The target, an ABC transporter ATPase from Pseudomonadota, has the sequence: MGMRLLVPALLLFTALPACADECGALADRIAAATGATVTSGRSDFANLEAGPDTGLTLACGPLTSTGVQFKGKEPPERFYALLGKAGAVVTGADPAAIEAAGRQARDAASRLRHSSVDLPGLRIVCSVTDSAERGALTLCAAIQRDDRT

The starting design, a 67-residue minibinder, has the sequence: RRRRRRRIRALIFYEDKENNVYYLYYYVEYEDDDDTTTEEVEKVYKPTEESYDEIDEIIEEFYDNVF

The two are predicted to dock like this:
Amino acid sequence: MGMRLLVPALLLFTALPACADECGALADRIAAATGATVTSGRSDFANLEAGPDTGLTLACGPLTSTGVQFKGKEPPERFYALLGKAGAVVTGADPAAIEAAGRQARDAASRLRHSSVDLPGLRIVCSVTDSAERGALTLCAAIQRDDRT
Amino acid sequence: RRRRRRRIRALIFYEDKENNVYYLYYYVEYEDDDDTTTEEVEKVYKPTEESYDEIDEIIEEFYDNVF
Repeated sequence: MGMRLLVPALLLFTALPACADECGALADRIAAATGATVTSGRSDFANLEAGPDTGLTLACGPLTSTGVQFKGKEPPERFYALLGKAGAVVTGADPAAIEAAGRQARDAASRLRHSSVDLPGLRIVCSVTDSAERGALTLCAAIQRDDRT
Repeated sequence: RRRRRRRIRALIFYEDKENNVYYLYYYVEYEDDDDTTTEEVEKVYKPTEESYDEIDEIIEEFYDNVF
């Protein structure tokens, strides 16, 4: 009589992103850094409120990113500061560099509808939508890229 | 049965300059009377006016859902 229990060698080379458990923690860190309030969240996304015309989004999937949404023609200075703070939480990059890239991407997107600026290890993307039905919308996101490792 | 509500809860817009395409990832929440489920949607677009019009429609829907 014998019990054959083979414990296979642990092959945990891959450090897969553990976004399922960490997405809520990341949203809480964004809230702390920005003063925004988490309004909803799941293991793979969160929404935050940062004023009547301003919201934040966190996405924890194959592309880890955070975005800021503004309703109105021209985002105020606070919009870019929020992008810088939230983006720094997600990417570890300098919030001032993210803010400057956000201004650059948004300026270009006002003419091109969509535009991006690359920084080391991340991309800042902006979209400007001018809807006759809904008015002007600005969406900017800081998207982490895994090219630093 | 036709009470299923669709809401875009999160949206990621990404430019792939090497392949000259845009990726649009969004999470759609479907809500029935008793259930809430989430679907991840991926779209790939060439940088054309038709693609931008479609992307804008999705962004506008997202706007209605978060504001």

The site consists mainly of target strands, which present the hydrophobic Phe45, Ala59 and Ile143 along with His114, Thr129 and Gln69. Target Arg42 and the loop residues Arg113 and Arg134 add positive charge. The binder meets this surface with three strands and a helix. Every structure and effect on binding described here is a computed prediction rather than a measurement. Each candidate is compared with its parent, the best design up to that point.

## Candidate 1

The helix mutations E60L and Y63F are predicted to boost binding greatly. Leu60 gives up a salt bridge with target Arg134 and a hydrogen bond to target Ser131, but still rests against that serine. Phe63 keeps its contacts with target Lys71 and Leu137 and adds Gln69. This helix face seems to suit less polar side chains, although the two effects cannot be separated. The candidate becomes the parent.

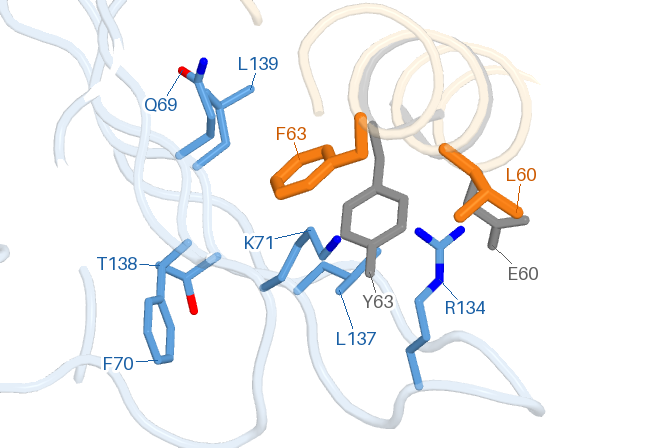
Y63F and E60L near target Gln69, Lys71, Arg134 and Leu137, with old side chains gray, new ones orange and target residues blue. Only one of the repeated predictions is pictured each time, with dashes for its possible hydrogen bonds; the text follows the consensus of the predictions, so the two can differ.

## Candidate 2

F13L, T36V and L60I bring a predicted gain. In the first strand, Leu13 retains target His114 but loses Ser127, and in the third, Val36 only grazes target Arg42. Ile60 now reaches target Thr129 as well as Ser131, so its branching may fit better, though no mutation is tested alone. All three pass into the new parent.

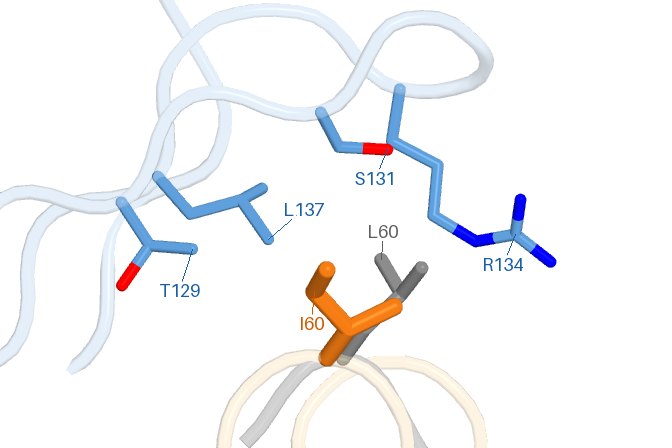
L60I beside target Thr129, Ser131 and Arg134.

## Candidate 3

With I12F, D56L and F62N, a large loss is predicted. In the parent, first-strand Ile12 nestles among target Ala59, Ser65 and Ile143. On the helix, Asp56 pairs with target Arg113, and Phe62 lies against target Thr57 and Gln69. The candidate cannot be placed reliably on the target, so crowding at position 12 and the missing charge are only possible causes.

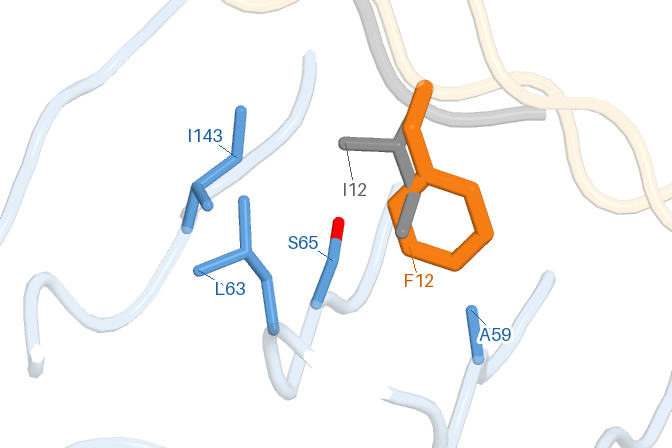
I12F, laid onto the parent's pose, among target Ala59, Leu63, Ser65 and Ile143.

## Candidate 4

E29S and I59L are predicted to diminish binding. Serine at second-strand position 29 cannot keep the salt bridge with target Arg42, while helix residue 59 makes only marginal contact in either form. The lost charge pair is the likelier cause, although binder Phe63 also loses target Lys71.

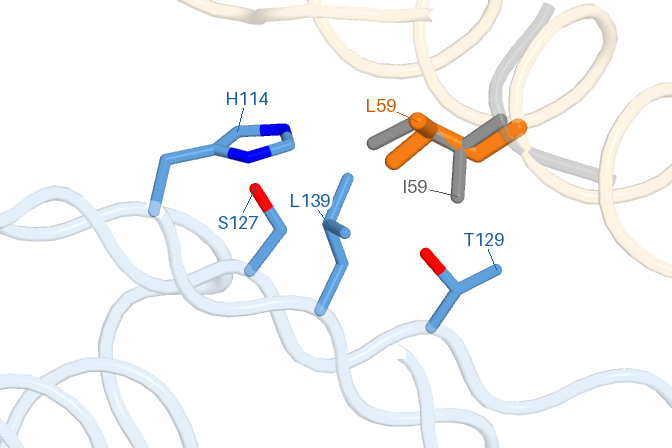
I59L near target His114, Ser127, Thr129 and Leu139.

## Candidate 5

R9M, Y52H and F62M leave predicted binding essentially unchanged. In the first strand, Met9 loses arginine's side-chain hydrogen bonds to target Ser40 and Asn47, but keeps the packing against Phe45 and the backbone bond to Asn47. On the helix, His52 still touches target Arg113 and His114, and Met62 trades target Thr57 and Gln69 for Leu139. Retained and new packing may offset the losses. The parent is kept.

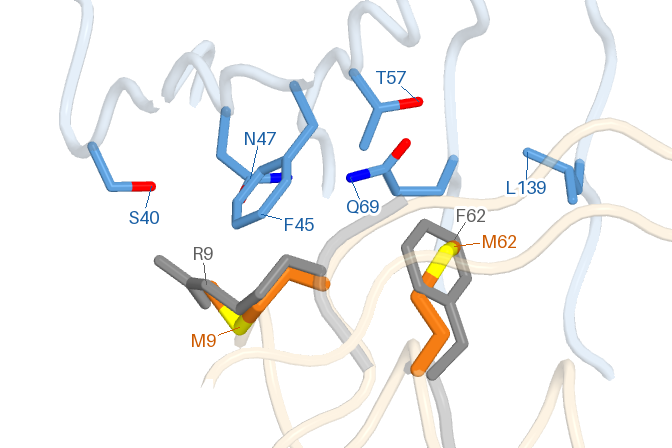
R9M and F62M with target Phe45, Asn47, Gln69 and Leu139.

## Candidate 6

A large predicted loss follows R9G and D64S. Gly9 keeps only the backbone bond to target Asn47, leaving Phe45, and its flexibility may loosen the strand. On the helix, Ser64 forfeits the salt bridge with target Arg134. Either change could be responsible.

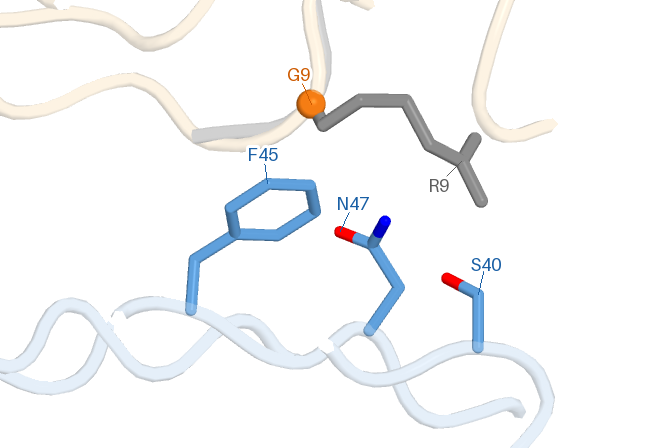
R9G beside target Ser40, Phe45 and Asn47.

## Candidate 7

The first-strand mutations Y14L and E15Q make little predicted difference. Leu14 loses target Arg123 but still covers Leu63 and Ile143. Gln15 preserves the hydrogen bond to target Ser116 and the backbone bond to Arg123, suggesting that this position needs no charge. Neither mutation is carried forward.

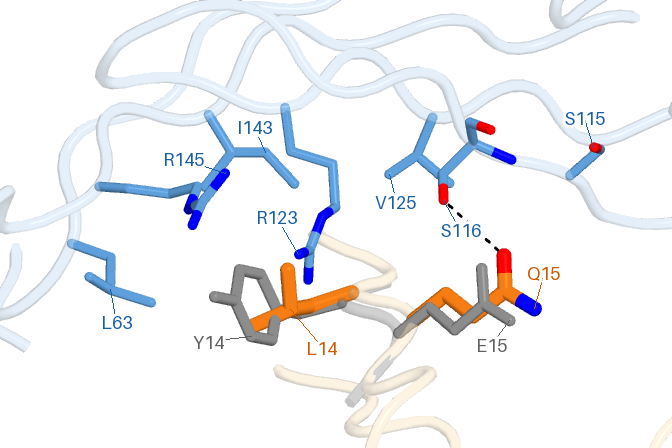
Y14L and E15Q with target Leu63, Ser116, Arg123 and Ile143.

## Candidate 8

Together, R9Q, L13Y and K17N are predicted to diminish binding sharply. Gln9 still touches target Phe45 but loses the bond to Ser40 and the backbone bond to Asn47. Tyr13 adds a hydrogen bond to target His114 and contact with Val125, while loop residue 17 has little contact to lose. Weaker anchoring at position 9 or extra bulk at 13 may outweigh the additions.

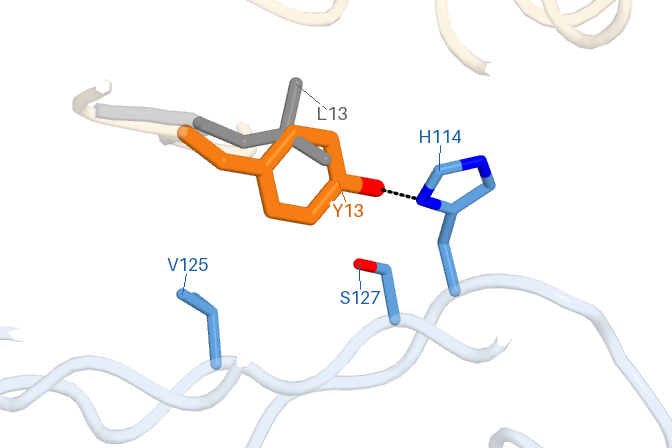
L13Y near target His114, Val125 and Ser127.

## Candidate 9

R9N and D56S give a predicted loss. Like glutamine, Asn9 lacks the bond to target Ser40 and the backbone bond to Asn47. Ser56 loses both the salt bridge with target Arg113 and the hydrogen bond to Thr129, so both mutations plausibly contribute.

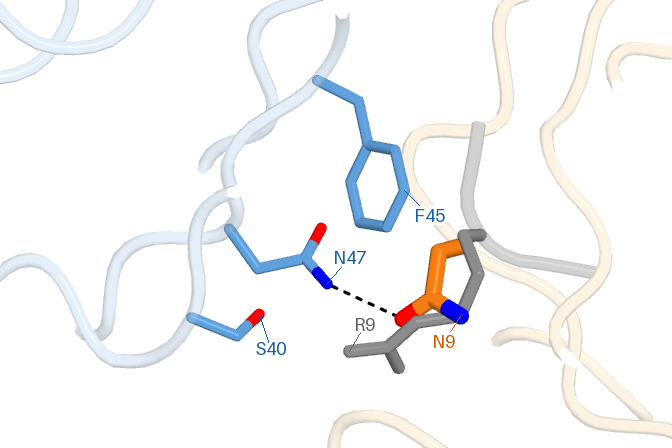
R9N with target Ser40, Phe45 and Asn47.

## Candidate 10

For I12V and E29F, the predicted loss is large. The shorter Val12 keeps target Ile143 but no longer reaches Ala59 or Ser65. Phe29 lies against target Arg42 and Phe45 in place of the salt bridge. Its ring apparently cannot make up for the combined loss of charge and packing.

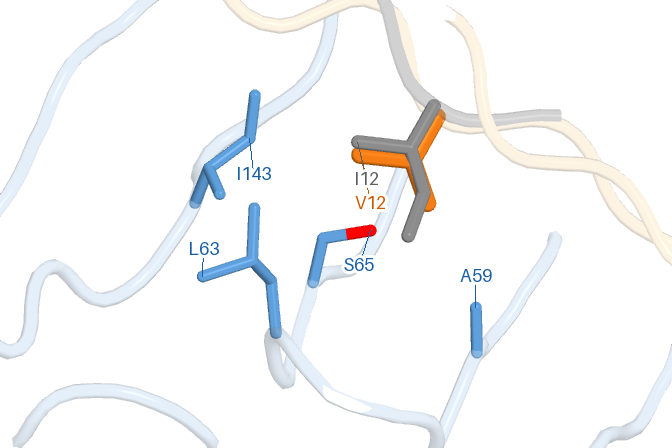
I12V among target Ala59, Leu63, Ser65 and Ile143.

## Candidate 11

I12M, L13T and I59L are predicted to diminish binding greatly. Of isoleucine's three partners, Met12 retains only target Ser65, and the smaller, polar Thr13 leaves target His114. Leu59 again makes scant contact, which points to poorer packing along the first strand.

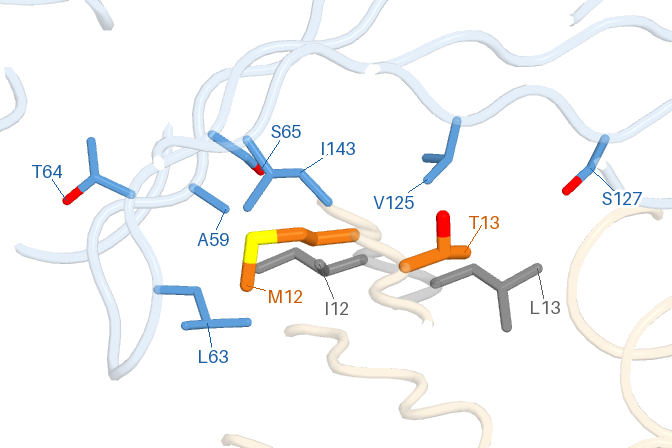
I12M and L13T near target Ala59, Ser65, Val125 and Ile143.

## Candidate 12

A10H with D64Y produces a large predicted loss. In the first strand, His10 adds contacts with target Thr57, Leu58 and Ala59 and a hydrogen bond to Asn47. However, binder Arg9, Ile12 and Tyr14 each lose a contact, as though the larger residue displaces the strand. Tyr64 touches target Arg134 but cannot pair with its charge.

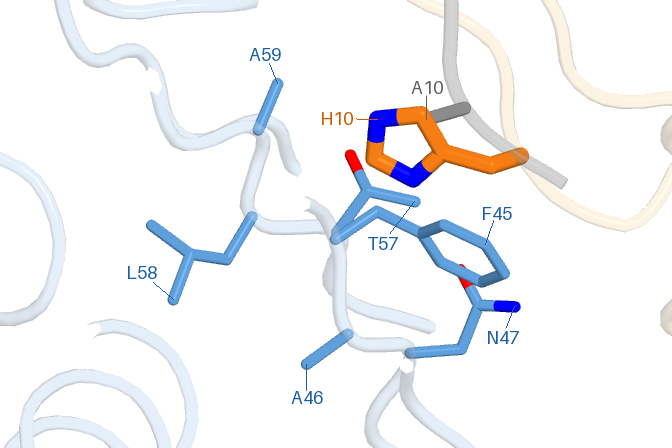
A10H among target Phe45, Asn47, Thr57 and Ala59.

## Candidate 13

Y14F and F67W are predicted to diminish binding steeply. Phe14 keeps target Ile143 but loses Leu63 and Arg123. At the binder's C-terminus, Trp67 retains target Asp53, Thr54, Gln69 and Lys71 and adds a hydrogen bond to the backbone of Pro52. Since Leu14 is tolerated without a hydroxyl, the contacts do not readily explain so large an effect.

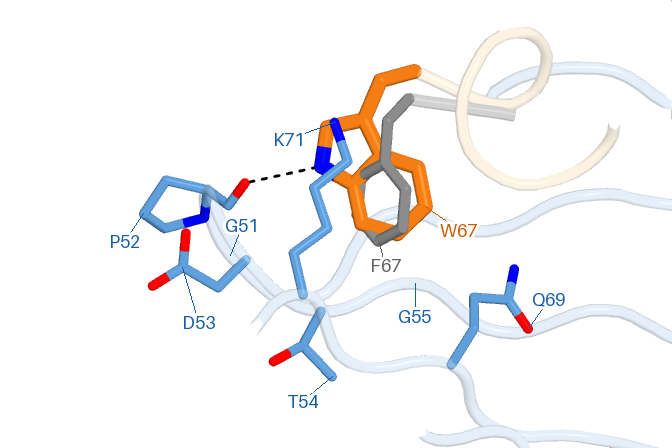
F67W beside target Pro52, Asp53, Thr54, Gln69 and Lys71.

## Candidate 14

On the helix, E49Q and D53Y lead to a predicted loss. Both original carboxylates form salt bridges with target Arg113, and neither replacement holds a steady contact. Reduced negative charge around that arginine is a reasonable explanation.

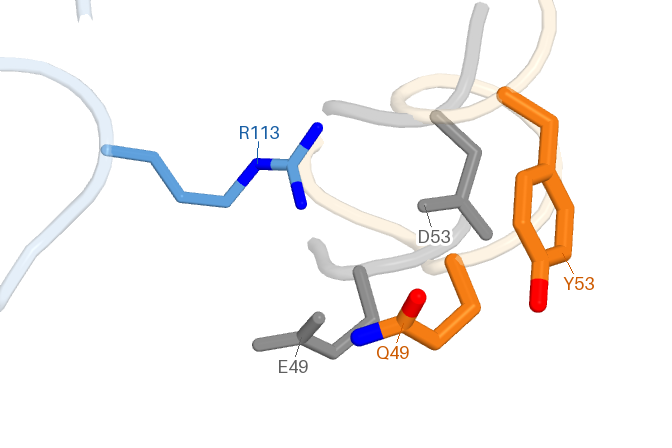
E49Q and D53Y around target Arg113.

## Candidate 15

Predicted binding holds about level with E49Y and Y52Q. Tyr49 loses the salt bridge with target Arg113, while Gln52 keeps its backbone bond to that arginine and its contact with target His114. Binder Glu49 thus looks dispensable, hinting that the previous loss stems from removing binder Asp53 or both charges at once. The parent stays.

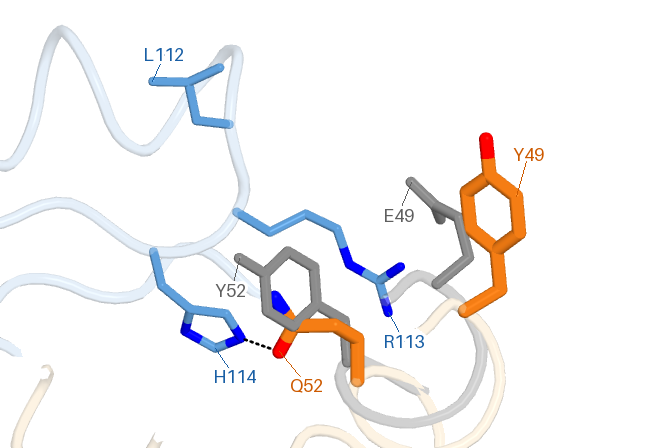
Y52Q and E49Y near target Leu112, Arg113 and His114.

## Candidate 16

A large loss is predicted for A10E, E15D and D64S. Glu10 places a charge against the hydrophobic target Phe45, and its neighbour Arg9 loses its bond to target Ser40 and backbone bond to Asn47. Asp15 keeps glutamate's hydrogen bonds, whereas Ser64 again loses the bridge to target Arg134. Positions 10 and 64 are the likelier causes.

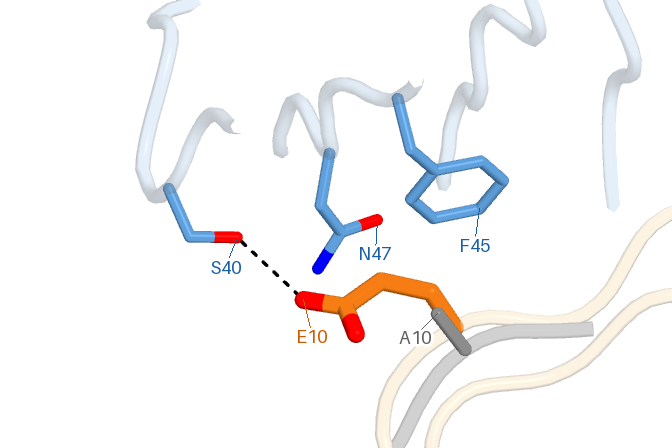
A10E, with the parent laid onto the new pose, near target Ser40, Phe45 and Asn47.

## Candidate 17

K17S and D56H are predicted to diminish binding. Binder Lys17 only brushes target Ser116 and Asp118, so its replacement probably matters little. His56 still touches target Thr129 but loses the hydrogen bond to it and the salt bridge with Arg113, again suggesting a need for aspartate.

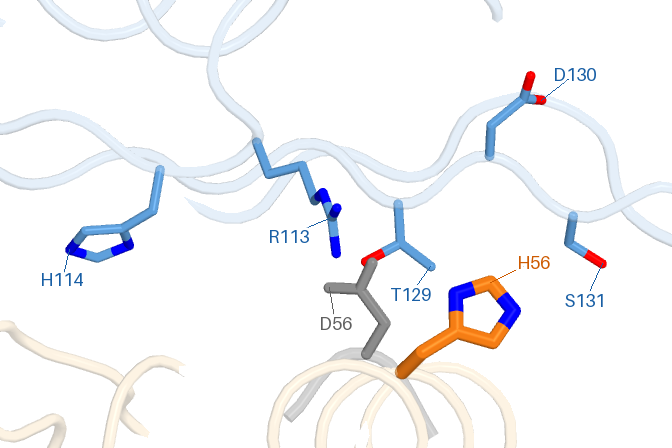
D56H with target Arg113, His114 and Thr129.

## Candidate 18

E40I and Y52L are predicted to boost binding. In the third strand, Ile40 lightly touches target Asp44, Cys60, Gly61 and Pro62, where glutamate grazes only Pro62. Leu52 keeps its backbone bond and packing with target Arg113 but leaves His114. Elsewhere, binder Leu11 gains target Leu139, and binder Tyr27 shifts its hydrogen bond from the backbone of target Gly61 to that of Cys60. The benefit may come from this resettling, since the local contacts explain little. Both mutations are kept.

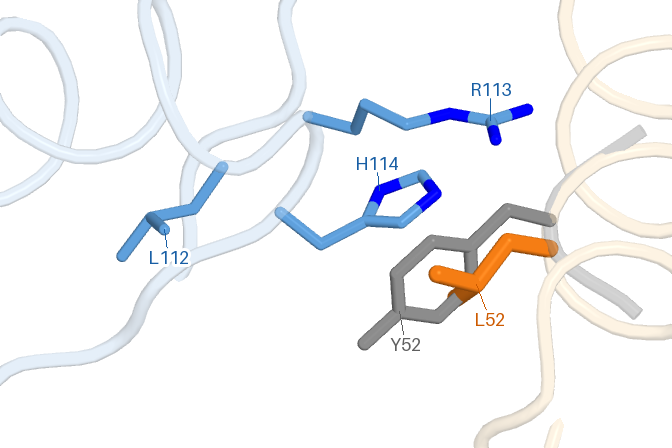
Y52L beside target Leu112, Arg113 and His114.

## The resulting design

Candidate 18 is the best overall, with a large predicted gain over the start. It carries F13L, T36V, E40I, Y52L, E60I and Y63F: RRRRRRRIRALILYEDKENNVYYLYYYVEYEDDDDVTTEIVEKVYKPTEESLDEIDEIIIEFFDNVF

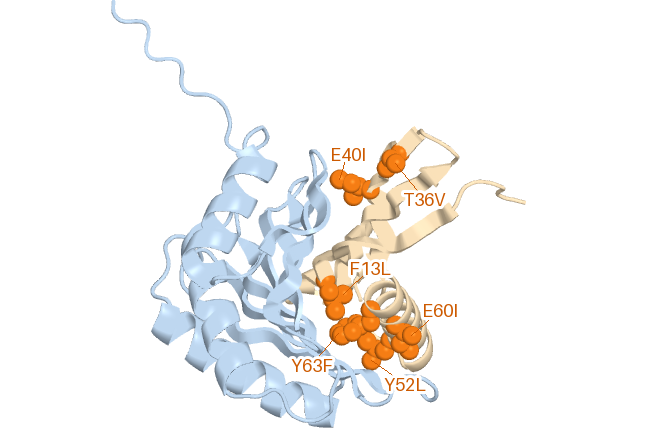
The final complex, with the target pale blue, the binder pale orange and side chains that differ from the start as orange spheres.

The predictions favor a closely fitted first strand. It has a long residue at position 9, arginine or perhaps methionine, and a small Ala10 against target Phe45. Ile12 sits among target Ala59, Ser65 and Ile143, Leu13 against target His114, and tyrosine or leucine at position 14 over target Leu63. On the helix, they favor hydrophobic Ile60 near target Thr129, with Phe63 and the terminal Phe67 near target Gln69 and Lys71. Acidic binder residues suit the target's arginines: Glu29 for Arg42, Asp53 and Asp56 for Arg113, and Asp64 for Arg134.

Binder positions 49 and 52 appear permissive. The changes to avoid are removing the favored carboxylates, enlarging Ala10, reshaping Ile12 and shortening residue 9, although each is inferred from mutations made in combination.